# Design review: a minibinder against a Bacillota sensor histidine kinase

The target was a sensor histidine kinase from a Bacillota bacterium.

Target sequence: MLQERLKIQDILFELIHNSMRAKATRINIEIADLGDTVRLTVEDNGEGIEPQKAARLEAALNSGRRDELEILAGADHTRTGLRMVGFMTDKAQLESTPGVGTKIVIYRNKTTDH

Starting binder: SKIKFVYIKAIFQRNENGRPTLKIYIQWDDPDDEVLKILLQLLKFILLLFNRSSLSDTPKVKVDSDGRVKVEAAEVSDGTLEVKAFISLDE

Predicted structure:
Amino acid sequence: MLQERLKIQDILFELIHNSMRAKATRINIEIADLGDTVRLTVEDNGEGIEPQKAARLEAALNSGRRDELEILAGADHTRTGLRMVGFMTDKAQLESTPGVGTKIVIYRNKTTDH
Amino acid sequence: SKIKFVYIKAIFQRNENGRPTLKIYIQWDDPDDEVLKILLQLLKFILLLFNRSSLSDTPKVKVDSDGRVKVEAAEVSDGTLEVKAFISLDE
Repeated sequence: MLQERLKIQDILFELIHNSMRAKATRINIEIADLGDTVRLTVEDNGEGIEPQKAARLEAALNSGRRDELEILAGADHTRTGLRMVGFMTDKAQLESTPGVGTKIVIYRNKTTDH
Repeated sequence: SKIKFVYIKAIFQRNENGRPTLKIYIQWDDPDDEVLKILLQLLKFILLLFNRSSLSDTPKVKVDSDGRVKVEAAEVSDGTLEVKAFISLDE
């Protein structure tokens, strides 16, 4: 039970830090309990991301949840914080427009239980 | 100047299935790592309330910093709880 070893807080930290690096002055966050899944949405008014880079970042976010990598801090995890978010996430979406901002939606299935 | 501040508003609501939804609005001016660390401590307490909230609970939020964090919590409407926080690193 747990308790998720990966905390919603850890994901939020990386997403907020990403918005800070984008020089956002406003961040809107939603955490919704959907039952078997938690949805996290982070939207900022930062610099935004050009389409090619946005596509690569979205792919990194969807690289596949890897519970063993969430535990192992290693050399491969020194890249972007969004790759670490990807390892903690079952599905992700990224929308971004240069000069406007970025919206990231994360879905994390609850590990249950009994 | 080196004045740093963060304004946070968190709204706890329940969706049509009775499950909680938490909305957090952050406004900040040129934050650094110190501001981010304080914000994350505050978010930790906000997330604990989200996991334990019931309709009738008025949360007591204890966020310790060197006297530069102000937190208010109030039930805004039936089933909705609002938490406001202001963090200032310069007095």

All structures and outcomes here were predicted by computation, and none was measured experimentally.

## Pro20Tyr, Leu22Arg and Leu39Tyr

Against the starting design, the first incumbent, this variant was predicted to bind worse. Binder Tyr20 lost proline's backbone hydrogen bond to target Asp33. Arg22 kept the backbone bond to target Ile31 but lost leucine's packing, while Tyr39 settled against target Met20. Loosening this end of the binder's pairing strand may have outweighed the new contact.

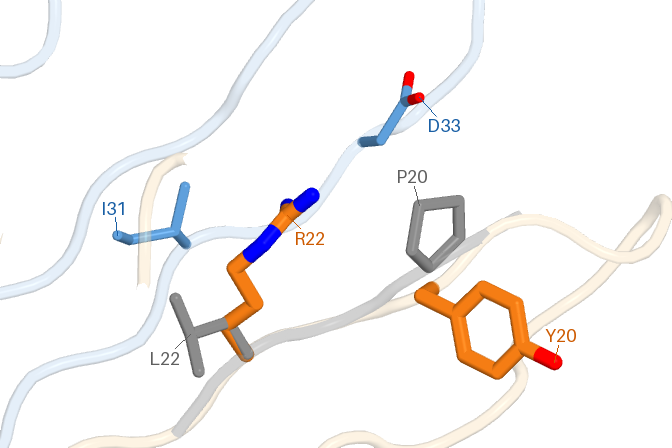
Leu22Arg and Pro20Tyr beside target Ile31 and Asp33, with old side chains gray, new ones orange and target residues blue. Dashes in these pictures mark polar contacts in a single prediction; some don't hold up in repeat predictions, and the text doesn't count them.

## Thr21Ser, Leu22Asp and Ile24Gln

In the modelling, these edits appeared to compromise binding severely, and the variant could not be placed reliably. In the incumbent, Thr21 touched target Glu30, while Leu22 and Ile24 paired with target Ile31 and Ile29 through backbone bonds and packing. Putting a carboxylate and an amide against those isoleucines probably cost hydration without supplying polar partners.

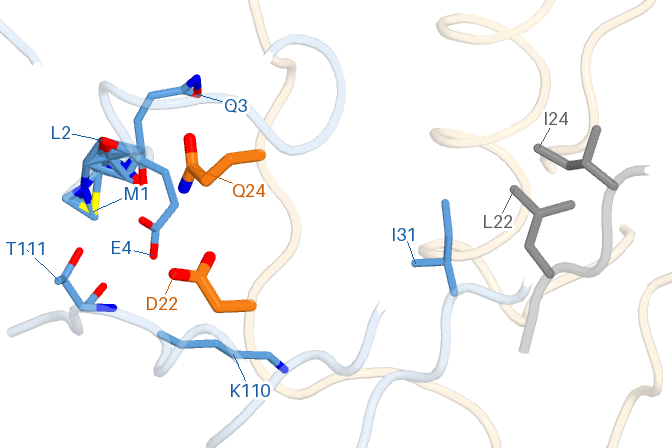
Ile24Gln and Leu22Asp laid onto the incumbent's pose, near target residues including Leu2 and Ile31.

## Ile24Pro, Leu43Met, Lys44Arg and Leu47Glu

Compared with the incumbent, this variant showed a large loss of predicted affinity and had no dependable bound structure. Proline lacks the amide hydrogen used in strand pairing, so Pro24 may have broken the link to target Ile29. On the binder's helix, Glu47 put a charge where leucine had met target Gln9 and Leu12, another plausible cost.

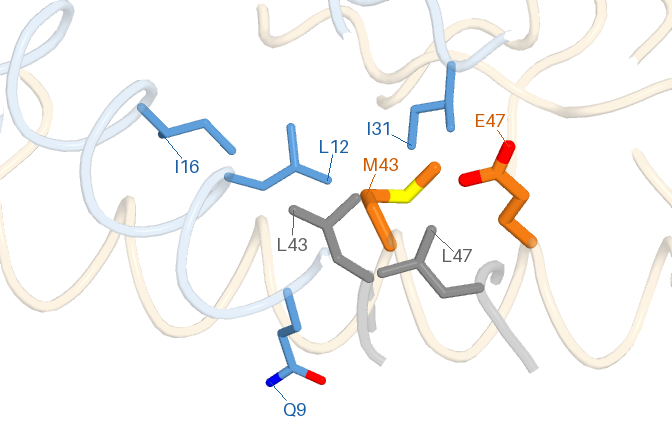
Leu47Glu and Leu43Met laid onto the incumbent's pose, with target Gln9, Leu12, Ile16 and Ile31.

## Leu22Ile, Tyr25Leu, Ile26Val and Leu43Met

Given these edits, the model expected essentially unaltered binding, and the incumbent stayed. Binder Ile22 and Val26 lost packing against target Ile31 and Ile27 but retained their backbone bonds. Leu25 leaned on target Arg26, whereas tyrosine had met Asn28, and Met43 pressed closer to target Ile16. Modest hydrophobic substitutions seemed tolerable with the strand pairing intact.

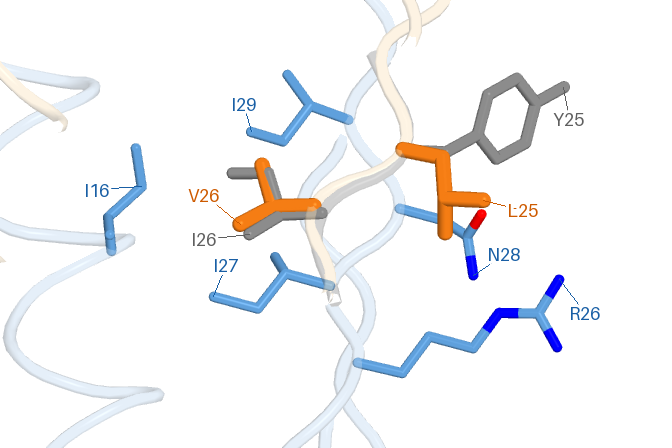
Ile26Val and Tyr25Leu with target Ile16 and Arg26 through Ile29.

## Leu22His, Ile26Tyr and Leu47Ser

This variant was predicted to bind far less avidly than the incumbent. His22 lost packing against target Ile31, and Tyr26 rested on target Ile16 and Ile29 instead of Ile27, although both kept their backbone bonds. Ser47 hydrogen-bonded to target Gln9 but no longer reached Leu12, and binder Arg19 lost its salt bridge to target Asp33. A bulky ring and more polar neighbours may have fitted this hydrophobic surface poorly, despite new contacts elsewhere.

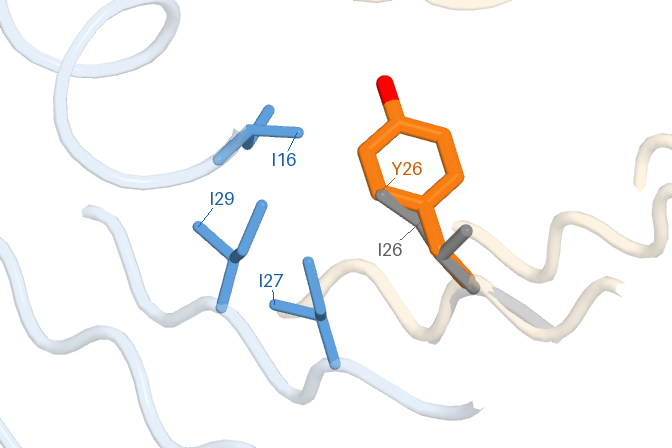
Ile26Tyr among target Ile16, Ile27 and Ile29.

## Ile26Glu, Asp32Leu and Leu39Met

Set against the incumbent, computed binding was far worse, and no trustworthy complex emerged. Binder Asp32 and Leu39 had only grazed the target, whereas Ile26 had both paired with and rested against target Ile27. Burying glutamate there was the likeliest cause, though that edit was not tested alone.

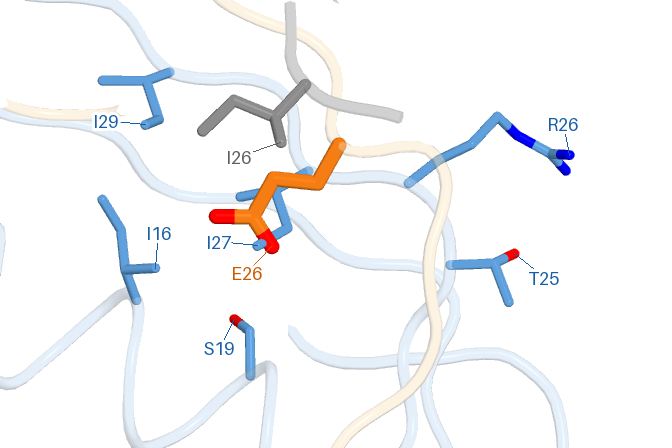
Ile26Glu laid onto the incumbent's pose, near target residues including Ile16, Ile27 and Ile29.

## Lys23Arg, Trp28Phe, Leu40Met and Phe50Ile

By the predictions, these edits appeared neutral, and they were not kept. Binder Arg23 added a salt bridge to target Glu30, while Arg19 lost its bridge to target Asp33. Phe28, lacking tryptophan's ring NH, traded a hydrogen bond to the backbone of target Ala24 for packing there. Met40 still met target Phe13, but Ile50 lost the contact with target Ile31. Gains and losses may have cancelled.

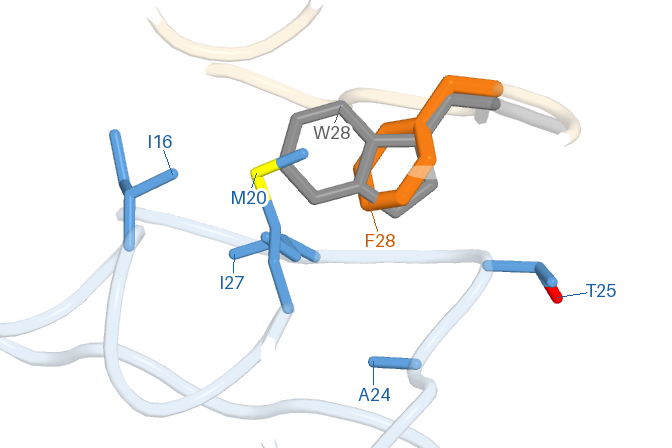
Trp28Phe with target Ile16, Met20, Ala24, Thr25 and Ile27.

## Leu22Gln, Tyr25Phe, Gln27Phe and Leu40Ala

Relative to the incumbent, the binder carrying these edits showed little change in predicted affinity and was set aside. Phe25, Phe27 and Ala40 preserved contacts with target Asn28, Arg26 and Phe13, respectively. Gln22 lost its packing against target Ile31 but held the backbone bond, suggesting that leucine itself was dispensable there.

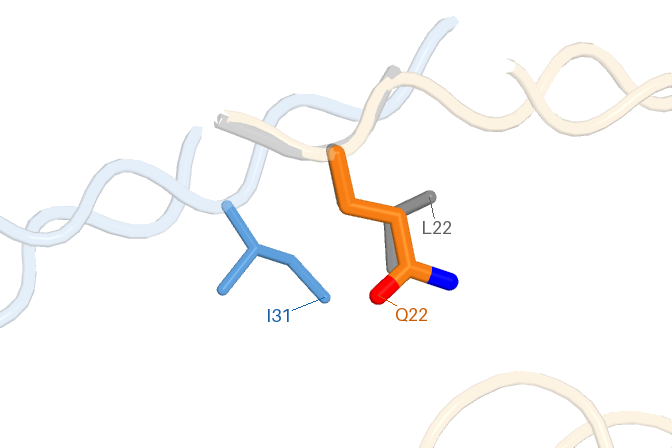
Leu22Gln beside target Ile31.

## Asp32Glu, Leu39Lys and Phe50Leu

With these edits, the model expected diminished binding. Glu32 lost a faint contact with target Met20, Lys39 only skimmed that residue, and binder Pro31 shifted from it toward target Lys23 and Thr25. Leu50 lost target Ile31, but so had Ile50 in a neutral variant. Lysine's charge near a hydrophobic patch was therefore a more plausible cause.

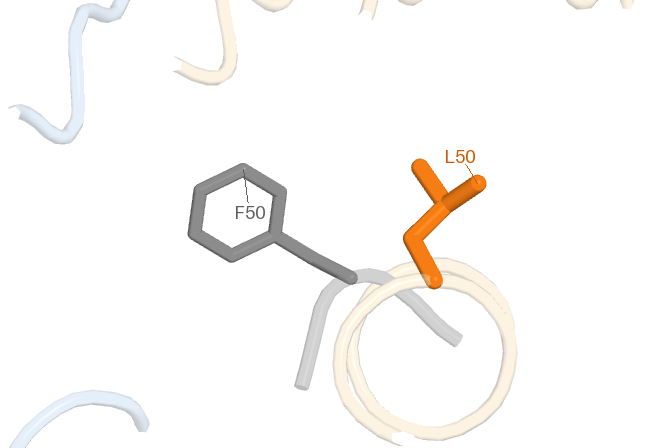
Phe50Leu with the old binder laid onto the new pose and no target residue close enough to draw.

## Pro20Gly, Trp28Phe and Pro31His

This variant was predicted to bind more avidly than the incumbent and replaced it, carrying all three edits forward. His31 kept proline's contact with target Met20 and added packing and hydrogen bonds at target Lys23 and Ala24, whose backbone suited the polar imidazole. Phe28 lay against target Met20, Ala24, Thr25 and Ile27. Gly20 retained the backbone bond to target Asp33, although binder Arg19 lost its salt bridge there, and binder Leu40 and Leu43 closed onto target Ile16. Since Trp28Phe had appeared in a neutral variant, His31 was a likely contributor, but it was not isolated.

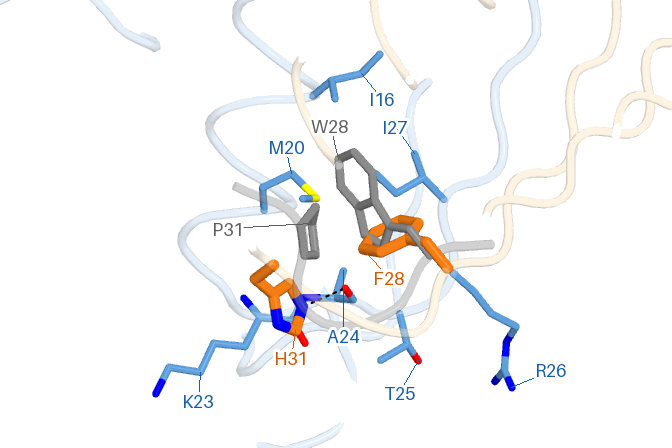
Trp28Phe and Pro31His with target Ile16, Met20 and Lys23 through Ile27.

## Arg19Leu, Ile26Met and Asp30Leu

Against the new incumbent, predicted binding came out far worse. Leu19 lost arginine's contact with target Leu34, and Leu30 remained marginal to the interface. Met26 kept its hold on target Ile27 and reached Ile16, while binder Leu43 lost that isoleucine and His31 lost its bond to target Lys23. The longer methionine may have crowded the core, although these small shifts did not fully explain so large a drop.

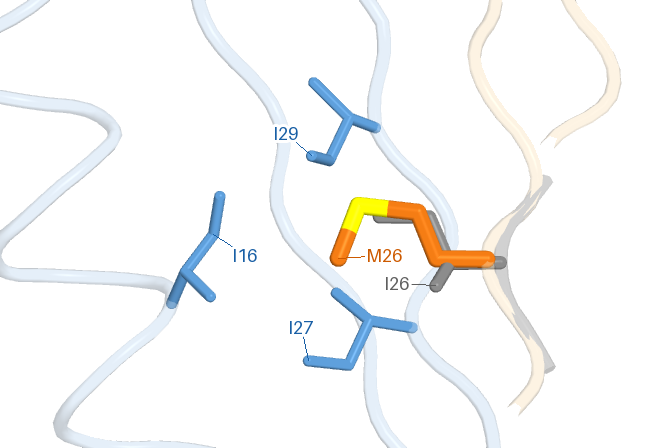
Ile26Met among target Ile16, Ile27 and Ile29.

## Phe28Tyr, Leu43Gln and Phe50Met

In the calculations, these edits appeared to weaken binding greatly. Tyr28 hydrogen-bonded to the backbone of target Ala24 but lost Met20, and Gln43 left target Ile16 for Gln9 and Phe13. Met50 gained packing with target Arg5, Ile8 and Ile31, yet binder Ile26, Leu40 and Leu47 each lost hydrophobic packing. Added polarity at positions 28 and 43 probably unsettled the core.

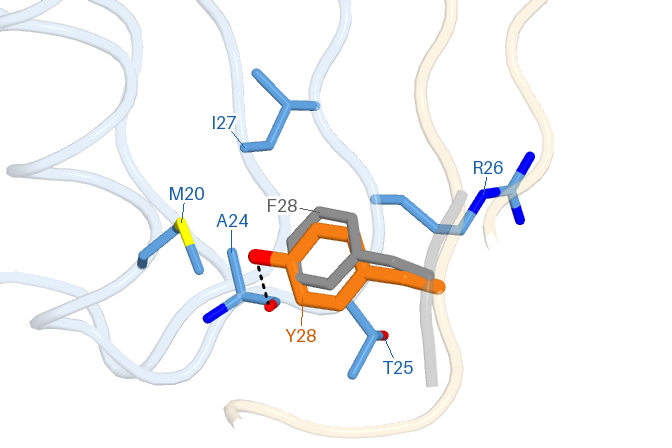
Phe28Tyr with target Met20 and Ala24 through Ile27.

## Arg19Pro, Leu36Val, Lys44Pro and Leu48Val

Compared with the incumbent, this variant showed a steep fall in modelled affinity. Pro19 kept target Asp33 but lost Leu34 and Gly35, and the shorter Val36 kept target Met20 but lost His17. Val48, like leucine, only brushed target Arg5. Pro44 touched target Gln9, but proline interrupts helical hydrogen bonding and may have destabilized the binder's helix.

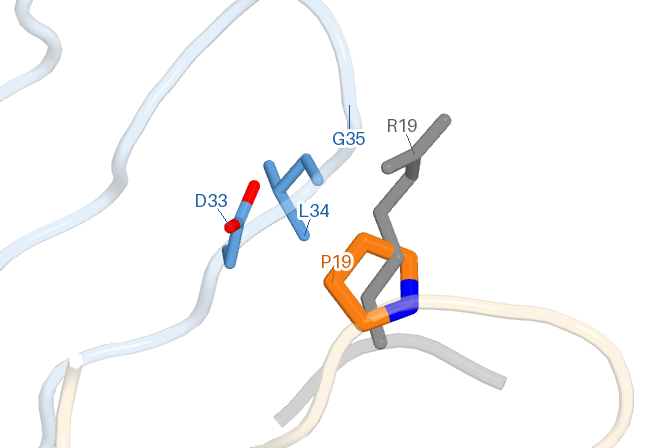
Arg19Pro beside target Asp33, Leu34 and Gly35.

## Lys23Arg, Asp30Ser, Leu48Lys and Asn51Glu

Given these edits, the model expected improved binding, and all four passed into the new incumbent. Where asparagine had scarcely reached target Arg5, Glu51 lay against it and formed a salt bridge. Arg23 added another with target Glu30, while Ser30 and Lys48 stayed peripheral. Complementary charges plausibly drove the gain. Arg23 had made its bridge in a neutral variant too, which pointed toward Glu51 without proving its role.

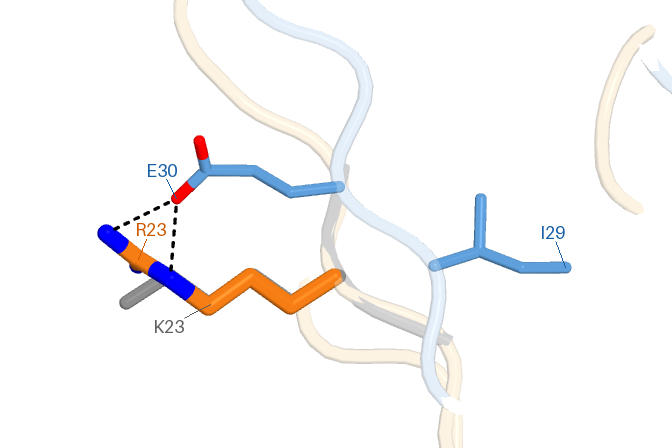
Lys23Arg beside target Ile29 and Glu30.

## Arg19Lys, Asp32Ser and Glu82Ile

This variant was expected to bind less avidly than the incumbent. Lys19 sat against target Asp33 and Gly35, where arginine had by then made only a glancing contact. Binder positions 32 and 82 had no stable target partner before or after. The contacts did not explain the decline.

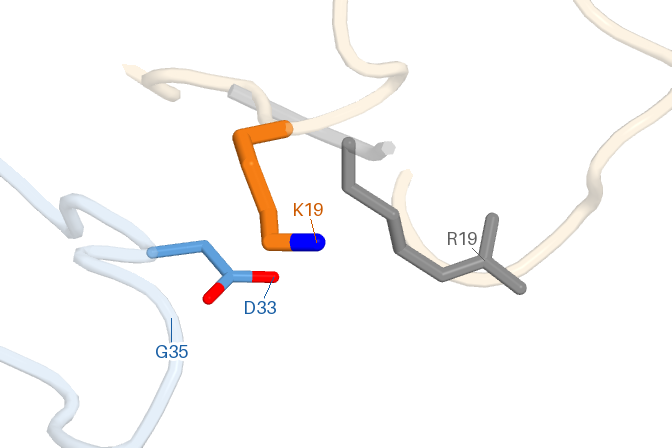
Arg19Lys beside target Asp33 and Gly35.

## His31Asn, Leu47Phe and Val83Ile

With the incumbent as reference, computed binding was worse. Asn31 kept the hydrogen bond to target Ala24 but lost histidine's packing against target Met20. The larger Phe47 reached target Arg5 and Ile31 as well as Gln9, while binder Leu43 came away from target Ile16. Ile83 made no lasting target contact. Losing the ring at position 31 or adding bulk at 47 could have loosened the fit.

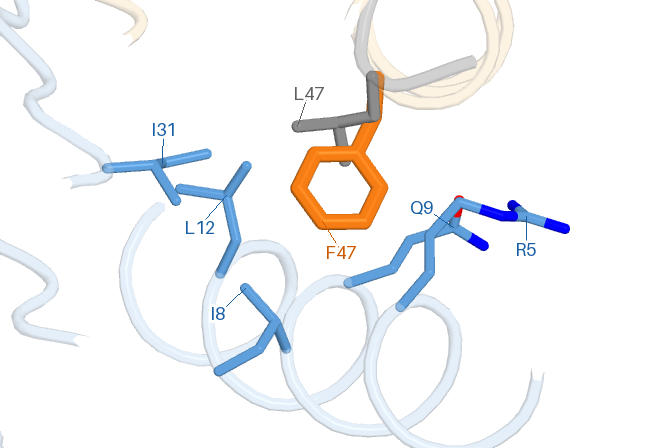
Leu47Phe with target Arg5, Ile8, Gln9, Leu12 and Ile31.

## The final design

The best design combined Pro20Gly, Trp28Phe and Pro31His with Lys23Arg, Asp30Ser, Leu48Lys and Asn51Glu. It was predicted to bind far better than the start, with a confidently modelled interface.

Final binder: SKIKFVYIKAIFQRNENGRGTLRIYIQFDSHDDEVLKILLQLLKFILKLFERSSLSDTPKVKVDSDGRVKVEAAEVSDGTLEVKAFISLDE

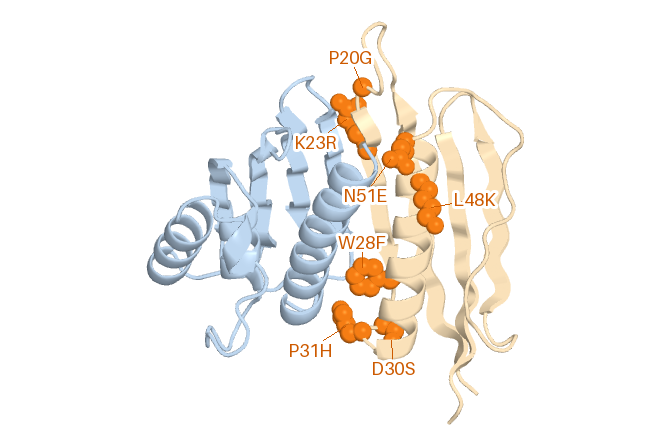
The final complex, with the target pale blue, the binder pale orange and side chains that differ from the start as orange spheres.

## What this target wants from a binder

The predictions favored a strand paired with the target's own, with backbone bonds from binder positions 20, 22, 24, 26 and 28 to target Asp33, Ile31, Ile29, Ile27 and Thr25. Isoleucine suited positions 24 and 26, with valine tolerated at 26, while position 22 accepted leucine, isoleucine or glutamine. Near target Met20 and Ala24, the preferred residues were phenylalanine or tryptophan at 28 and histidine at 31, which could both pack and hydrogen-bond.

On the binder's helix, the predictions favored leucines at 36, 40, 43 and 47, facing the target helix from Gln9 to Met20, with some latitude at 40 and methionine tolerated at 43. Charge worked best where it had a partner, as with binder Arg23 opposite target Glu30 and binder Glu51 opposite target Arg5.

The predictions disfavored variants with charge at 22, glutamine or proline at 24, larger or charged residues at 26, polar residues at 43 or 47, or proline within the helix. Because edits always came in groups, these preferences remain inferences. Extra contacts often accompanied worse predicted binding, so the safer course appeared to be preserving the hydrophobic core and adding polar interactions around its edge.